# Side-chain chemistry at a nanobody interface with a DUF4168 protein

A helical surface that mixes aliphatic and charged side chains poses a double problem: a binder must cover the nonpolar groups without stranding the neighbouring charges away from water. This site on a DUF4168 domain-containing protein from Flavobacterium was such a surface, and the binder was a nanobody (VHH).

Target sequence: MKNFLVVGILFFSLVSFAQKTTQATLTSPQTTKSAGIDVKKVESNLEELSTVLTLTEQQRESFKELFTTKYRLLNEATGGSEERKEIIYQTIARKIEASIPADQFEKLKANKEVFHNITH

Starting nanobody: QVQLVESGGGLVQAGGSLRLSCAASGRPSFIFTTGWFRQAPGKERDIVAAIFGVDDSTYYADSVKGRFTISRDNAKNTVYLQMNSLKPEDTAVYYCNALYFDAGGGEDGDSWGQGTQVTVSS

The predicted pose of the binder on its target:
Amino acid sequence: MKNFLVVGILFFSLVSFAQKTTQATLTSPQTTKSAGIDVKKVESNLEELSTVLTLTEQQRESFKELFTTKYRLLNEATGGSEERKEIIYQTIARKIEASIPADQFEKLKANKEVFHNITH
Amino acid sequence: QVQLVESGGGLVQAGGSLRLSCAASGRPSFIFTTGWFRQAPGKERDIVAAIFGVDDSTYYADSVKGRFTISRDNAKNTVYLQMNSLKPEDTAVYYCNALYFDAGGGEDGDSWGQGTQVTVSS
Repeated sequence: MKNFLVVGILFFSLVSFAQKTTQATLTSPQTTKSAGIDVKKVESNLEELSTVLTLTEQQRESFKELFTTKYRLLNEATGGSEERKEIIYQTIARKIEASIPADQFEKLKANKEVFHNITH
Repeated sequence: QVQLVESGGGLVQAGGSLRLSCAASGRPSFIFTTGWFRQAPGKERDIVAAIFGVDDSTYYADSVKGRFTISRDNAKNTVYLQMNSLKPEDTAVYYCNALYFDAGGGEDGDSWGQGTQVTVSS
């Protein structure tokens, strides 16, 4: 049993973050799958994370997948309750915590703006 | 990859109790968050409770705090929702949802169970 298509507004709804890439002078089209419609937002999350942590290549790929999943879940939650989005935010935050050494997580969490942007 | 089966629903009088179970199979070790949601007729599917990985912290919707308890038994790959002091407004189809992350090259995603009906009569 799947959720309904509550994805109608999803492409645009997480606007409180990095929408600047919509004005970028892109010379090549998106090459990602349609479920990765927020590629610009995912890359923005990776860029912000990289300002706080030095990521290995493996970590970078793992976080790319995590942020892709985050935006897909949030897009599916558009039009639903804010409580559903809150569960997603908390899940992402705890998954990040589980994915890096504790000292790195404390450094990341201390940067409240970056931490907010990559979990939301 | 992750399959969820709910059980434990039924008909109960107001003030009664039920315990729902959400049994996971497939690749349950990758489940990070399990939530219980409910959908009453004509309403959207709303969160009831969730249990998070790492520290087993929990979340409860305001409407169920103090009456419902979510718990996890990792040995059985099962999450429970103990529902006490049930009210007619708790009548709904209850669904479990798992968010899972497979860093070893599998797929991240979510899964939903088929749902179990809870009916609370006055």

All structures, and all gains, losses and neutral effects, were computational estimates rather than measurements. Numbering ran sequentially along each chain, not by an antibody scheme. Each variant was made from, and compared with, the best nanobody so far, termed the parent sequence.

## 1. Positions 54 and 110

With valine 54 to serine and aspartate 110 to glutamate in place, predicted binding was stronger than for the starting nanobody. In CDR2, Ser54 gave up valine's contact with target Arg94. In CDR3, Glu110 kept the salt bridge to target Arg84 but lost that to Arg72. Framework Asp46 gained a hydrogen bond to target Ser81, although the contacts did not clearly explain the improvement. Both substitutions were carried forward.

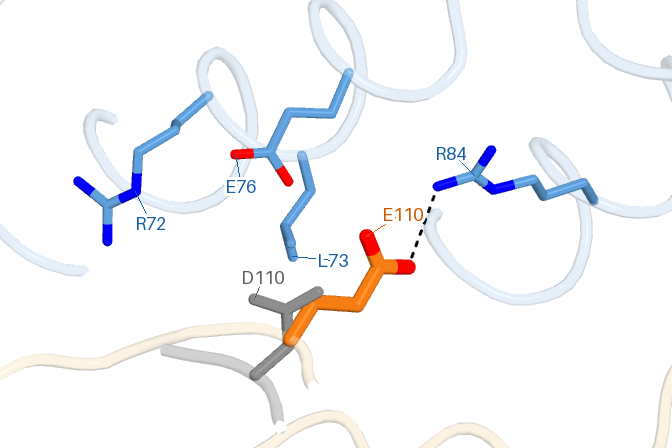
Aspartate 110 (gray, old) to glutamate (orange, new), with target Arg72, Leu73, Glu76 and Arg84 (blue). These views use one predicted model apiece and draw its polar contacts as dashes; a bond that most other predictions lack is treated as absent in the text.

## 2. Positions 52 and 55

Per the model, phenylalanine 52 to glutamine with aspartate 55 to glutamine probably impaired recognition severely. The CDR2 ring had rested against target Ile87, Gln90, Thr91 and Arg94, whereas Gln52 only hydrogen-bonded to Gln90. Neutral Gln55 lost the salt bridge to target Arg94, and the nanobody shifted. Either loss could have been responsible.

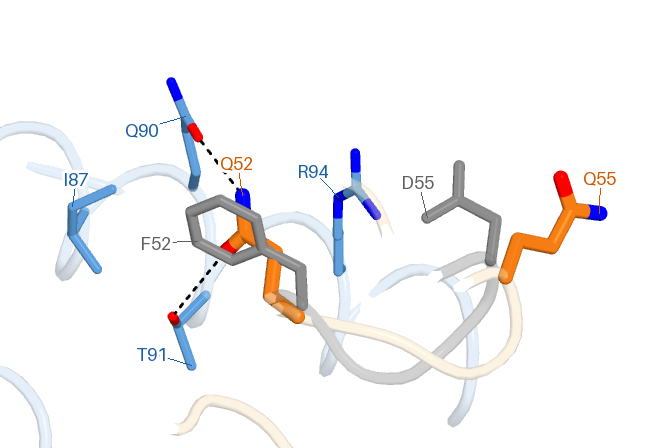
Phenylalanine 52 and aspartate 55 to glutamine, superposed near target Ile87, Gln90, Thr91 and Arg94.

## 3. Positions 57 and 110

Serine 57 to glycine with glutamate 110 to aspartate pushed predicted binding downward. Gly57 lost serine's hydrogen bond to target Arg94, while Asp110 still reached target Leu73 and Arg84. The cost may have come from a more flexible CDR2 or from the shorter acid.

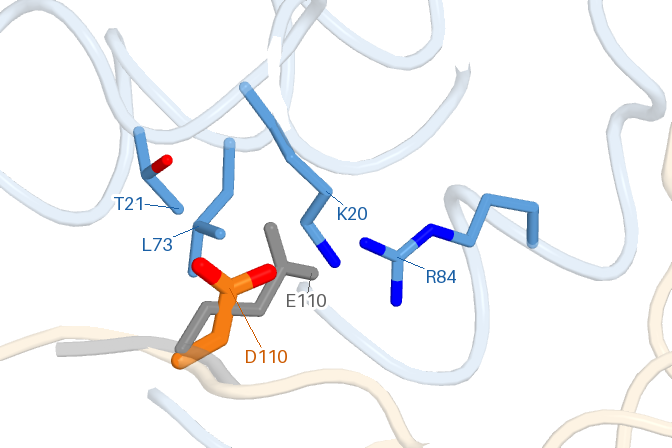
Glutamate 110 to aspartate, superposed near target Leu73 and Arg84.

## 4. Positions 59 and 108

Versus the parent sequence, the variant with tyrosine 59 to asparagine and aspartate 108 to leucine was predicted to bind far worse. In CDR2, Asn59 still met target Ile87, presumably with less nonpolar surface. In CDR3, Leu108 lay against target Thr69 and Leu73 but lacked the earlier hydrogen bonds to Thr69 and Arg72, and the pose changed.

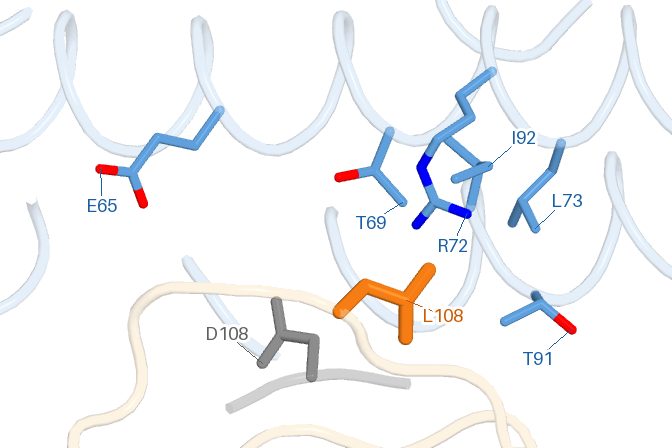
Aspartate 108 to leucine, with target Glu65, Thr69, Arg72 and Leu73.

## 5. Positions 32 and 57

With phenylalanine 32 to isoleucine and serine 57 to asparagine, the modelled interaction was essentially unaffected. Residue 32, in CDR1, exchanged target Arg94 and Lys95 for Thr91, and Asn57 only grazed Arg94. New packing by CDR3 against target Thr69, Ile88 and Ile92 may have compensated. The parent sequence was retained.

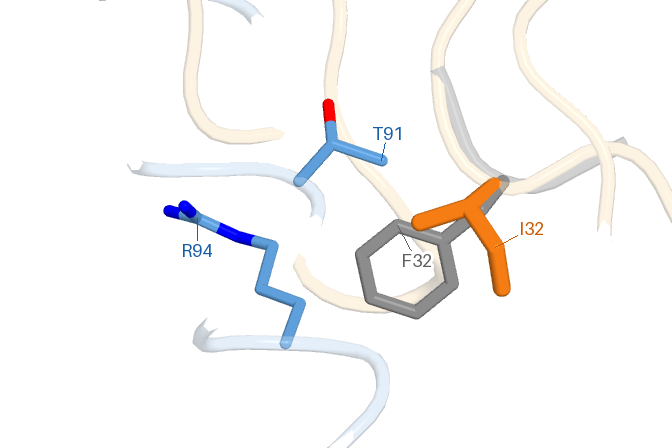
Phenylalanine 32 to isoleucine, superposed near target Thr91 and Arg94.

## 6. Positions 99 and 105

Leucine 99 to isoleucine with glycine 105 to alanine appeared beneficial to predicted binding. Ile99 met target Leu73 and Thr91 as leucine had, and residue 105 still had no stable partner, so the contacts offered no explanation. A branch nearer the backbone, or the removal of a glycine, might have steadied CDR3. Both substitutions entered the parent sequence.

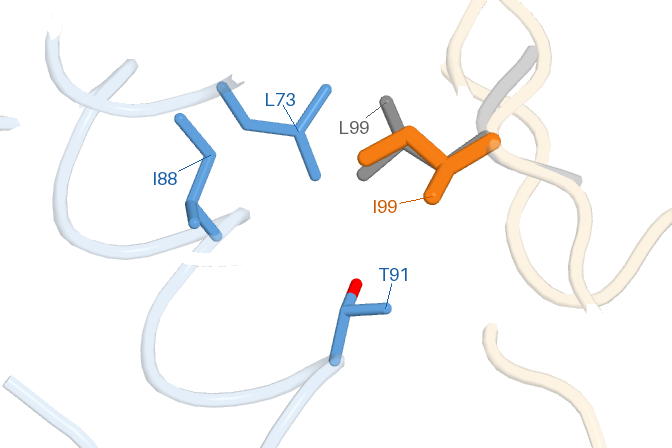
Leucine 99 to isoleucine, with target Leu73, Ile88 and Thr91.

## 7. Positions 55, 106 and 108

With aspartate 55 to valine, glycine 106 to asparagine and aspartate 108 to leucine in place, predicted binding was far weaker, and no reliable complex emerged. Valine could not have kept Asp55's salt bridge to target Arg94. Asp108 had adjoined target Thr69, where leucine may have fitted poorly, while Gly106 had made no lasting contact.

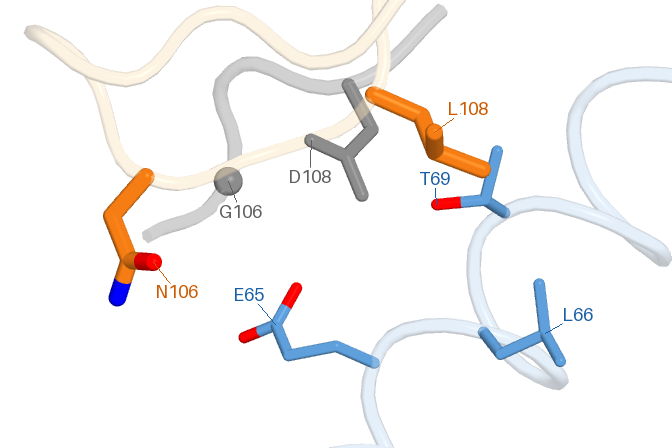
Aspartate 108 to leucine and glycine 106 to asparagine, overlaid on the parent pose near target Glu65, Leu66 and Thr69.

## 8. Positions 52 and 109

According to the model, phenylalanine 52 to arginine with glycine 109 to alanine probably weakened recognition greatly. The variant could not be placed with confidence. Gly109 had merely brushed target Leu73, whereas Phe52 had lain against target Ile87 and Arg94, plausibly a poor setting for another positive charge.

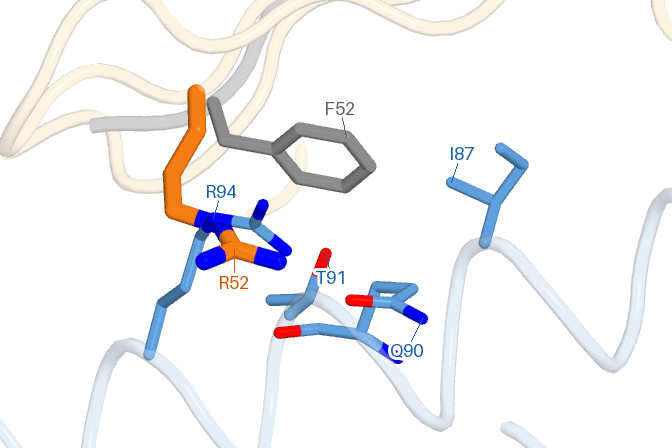
Phenylalanine 52 to arginine, overlaid on the parent pose near target Ile87, Gln90, Thr91 and Arg94.

## 9. Positions 32, 99 and 108

Phenylalanine 32 to tyrosine, isoleucine 99 to glycine and aspartate 108 to glutamate drove computed binding sharply downward, leaving the pose uncertain. Glycine removed the side chain covering target Leu73 and Thr91. That likely cost was inseparable from the effects of the added hydroxyl and the longer acid.

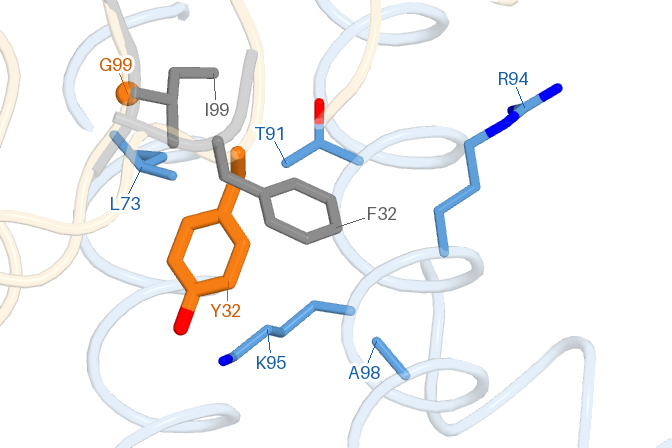
Phenylalanine 32 to tyrosine and isoleucine 99 to glycine, overlaid on the parent pose near target Leu73, Thr91, Arg94 and Lys95.

## 10. Positions 50 and 101

Relative to the parent sequence, the variant with alanine 50 to lysine and phenylalanine 101 to leucine was expected to bind far worse, and had no dependable pose. Ala50 in CDR2 had abutted target Ile87, perhaps leaving no room for lysine. Phe101 in CDR3 had spanned target Leu66, Thr69, Thr91 and Lys95, a reach leucine may not have matched.

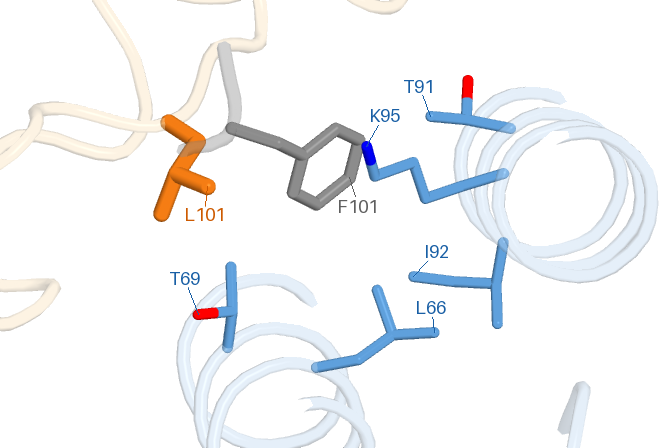
Phenylalanine 101 to leucine, overlaid on the parent pose near target Leu66, Thr69, Thr91 and Lys95.

## 11. Positions 99 and 110

With isoleucine 99 to leucine and glutamate 110 to aspartate, the modelled interaction suffered. Both reverted residues kept their target partners, while the nanobody moved and its Asn97 gained a hydrogen bond to target Arg84. The contacts therefore left the decline unexplained.

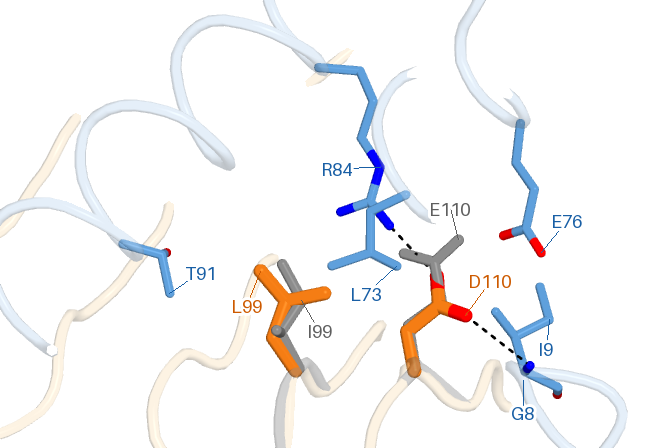
Glutamate 110 to aspartate and isoleucine 99 to leucine, superposed near target Leu73, Glu76, Arg84 and Thr91.

## 12. Positions 32 and 52

Phenylalanine 32 to leucine with phenylalanine 52 to aspartate appeared highly detrimental to predicted binding. Leu32 touched target Thr91 and Lys95 but no longer Arg94. Asp52 formed a salt bridge with target Arg94, yet lost Ile87, Gln90 and Thr91 as the pose shifted. The ion pair apparently could not offset the lost aromatic packing.

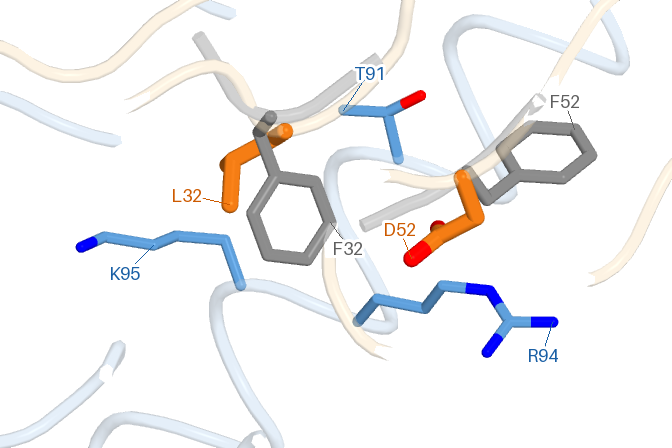
Phenylalanine 52 to aspartate and phenylalanine 32 to leucine, superposed near target Thr91, Arg94 and Lys95.

## 13. Positions 53, 57 and 108

With glycine 53 to valine, serine 57 to isoleucine and aspartate 108 to serine in place, predicted binding was stronger. Ser108 stayed against target Thr69, made a backbone hydrogen bond with target Arg72 and removed a negative charge near target Glu65, plausibly easing repulsion. Val53 had no stable contact and Ile57 lost the hydrogen bond to target Arg94, but the adjusted pose brought binder Phe32 onto target Ala98 and binder Tyr59 onto target Glu83. All three substitutions were carried forward, their separate effects unresolved.

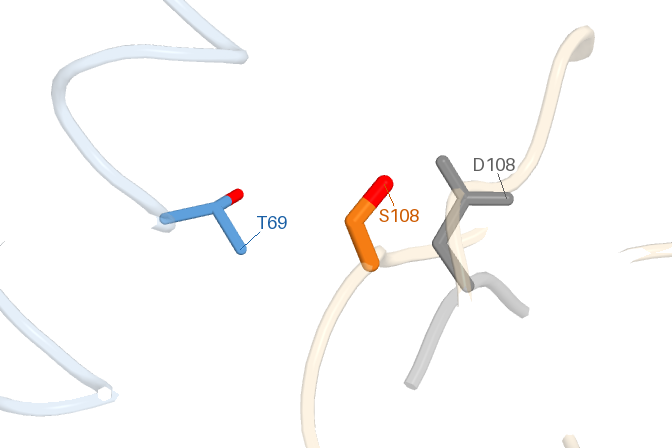
Aspartate 108 to serine, with target Thr69.

## 14. Positions 54, 57 and 109

Per the model, serine 54 to aspartate, isoleucine 57 to aspartate and glycine 109 to threonine probably impaired recognition greatly. Both acids formed salt bridges with target Arg94, and Thr109 only skimmed target Leu73. However, the nanobody shifted and CDR1 lost packing against target Thr91, Arg94 and Ala98. That loss, or the crowding of acids around binder Asp55, may have outweighed the new attraction.

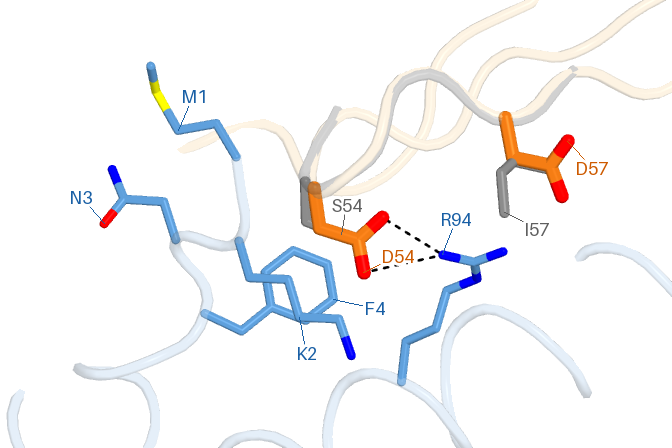
Serine 54 and isoleucine 57 to aspartate, superposed near target Arg94.

## 15. Positions 52 and 101

Phenylalanine 52 to glutamine with phenylalanine 101 to tryptophan pushed predicted binding steeply downward and yielded no trustworthy structure. Glutamine removed the ring beside target Ile87, and tryptophan may have been too bulky for Phe101's place among target Thr69, Thr91, Ile92 and Lys95.

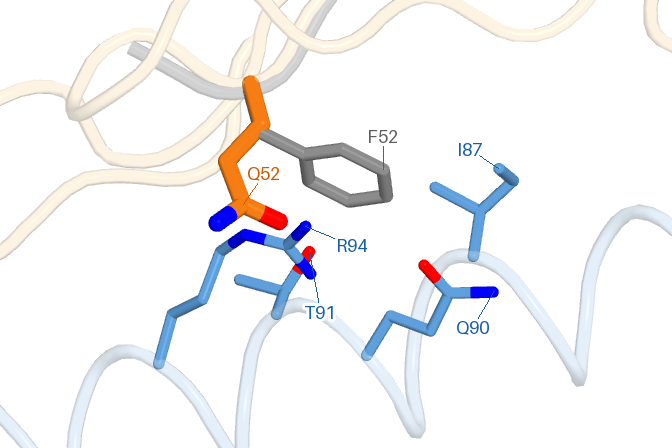
Phenylalanine 52 to glutamine, overlaid on the parent pose near target Ile87, Gln90, Thr91 and Arg94.

## 16. Positions 59 and 99

Versus the parent sequence, the variant with tyrosine 59 to asparagine and isoleucine 99 to valine was computed to bind far worse, in an undetermined orientation. Tyr59 had covered target Glu83 and Ile87, and Ile99 had covered target Leu73 and Thr91. The smaller side chains probably left these patches less well filled.

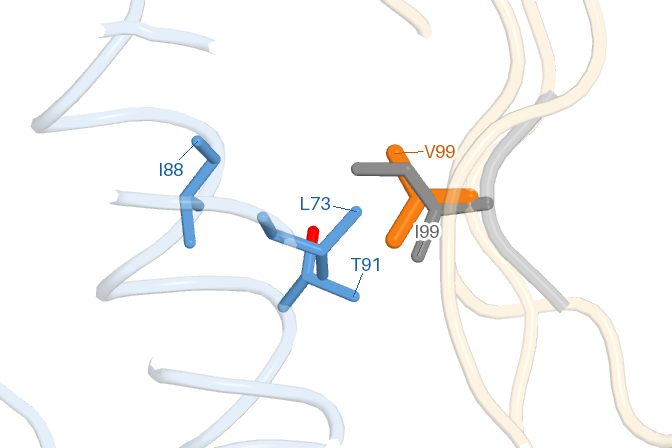
Isoleucine 99 to valine, overlaid on the parent pose near target Leu73, Ile88 and Thr91.

## 17. Positions 52, 59 and 111

With phenylalanine 52 to tryptophan, tyrosine 59 to asparagine and serine 111 to glutamine, the predicted interaction suffered. In a shifted pose, Trp52 kept the ring's contacts and added a hydrogen bond to target Thr91. Asn59 scarcely reached target Ile87, and CDR3 residue 111 remained without a steady partner. The decline was milder than in the other Asn59 variants, suggesting that tryptophan might be tolerated at position 52.

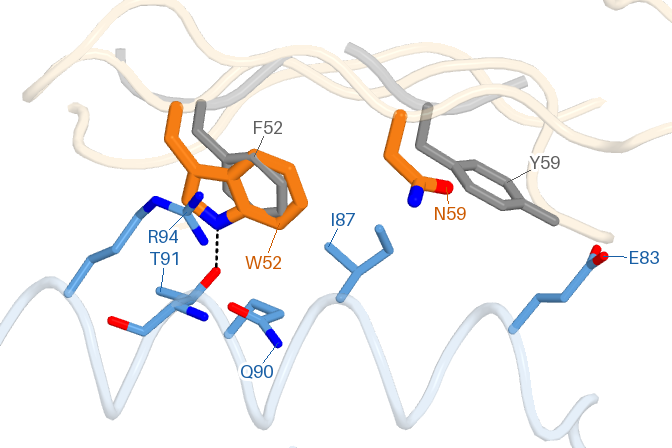
Phenylalanine 52 to tryptophan and tyrosine 59 to asparagine, with target Glu83, Ile87, Gln90, Thr91 and Arg94.

## What the predictions favoured

Variant 13 was the best overall, with a confidently modelled interface and far better predicted binding than the starting nanobody. It carried Val53, Ser54, Ile57, Ile99, Ala105, Ser108 and Glu110.

Final nanobody: QVQLVESGGGLVQAGGSLRLSCAASGRPSFIFTTGWFRQAPGKERDIVAAIFVSDDITYYADSVKGRFTISRDNAKNTVYLQMNSLKPEDTAVYYCNAIYFDAGAGESGESWGQGTQVTVSS

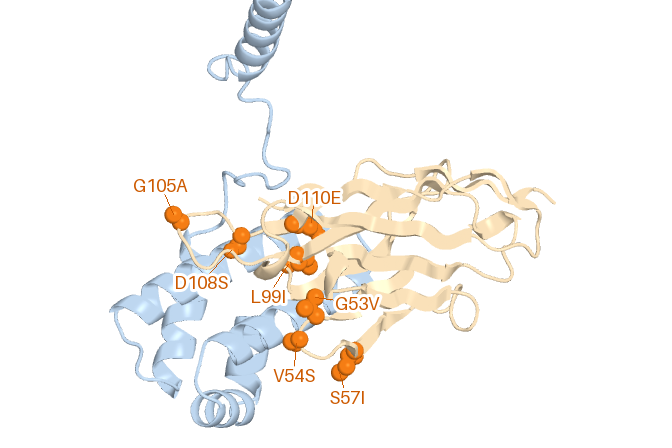
The final complex, with the target pale blue, the nanobody pale orange and side chains differing from the start as orange spheres.

Because substitutions always came in groups, the preferences at individual positions remained inferences. The predictions favoured a nonpolar core: aromatic binder residues 52 and 59 and a small Ala50 around target Ile87, with binder Ile99 and Phe101 around target Thr91. Binder position 32 seemed to accept isoleucine as well as phenylalanine. Around this core, they favoured Asp55 paired with target Arg94, Glu110 paired with target Arg84, and a small, neutral Ser108 beside target Thr69.

The changes to avoid, by these predictions, were polar or charged replacements for the rings at 52 and 59, smaller side chains at 99, leucine at 108 and clustered acids in CDR2. Added salt bridges did not rescue predicted binding when packing was lost.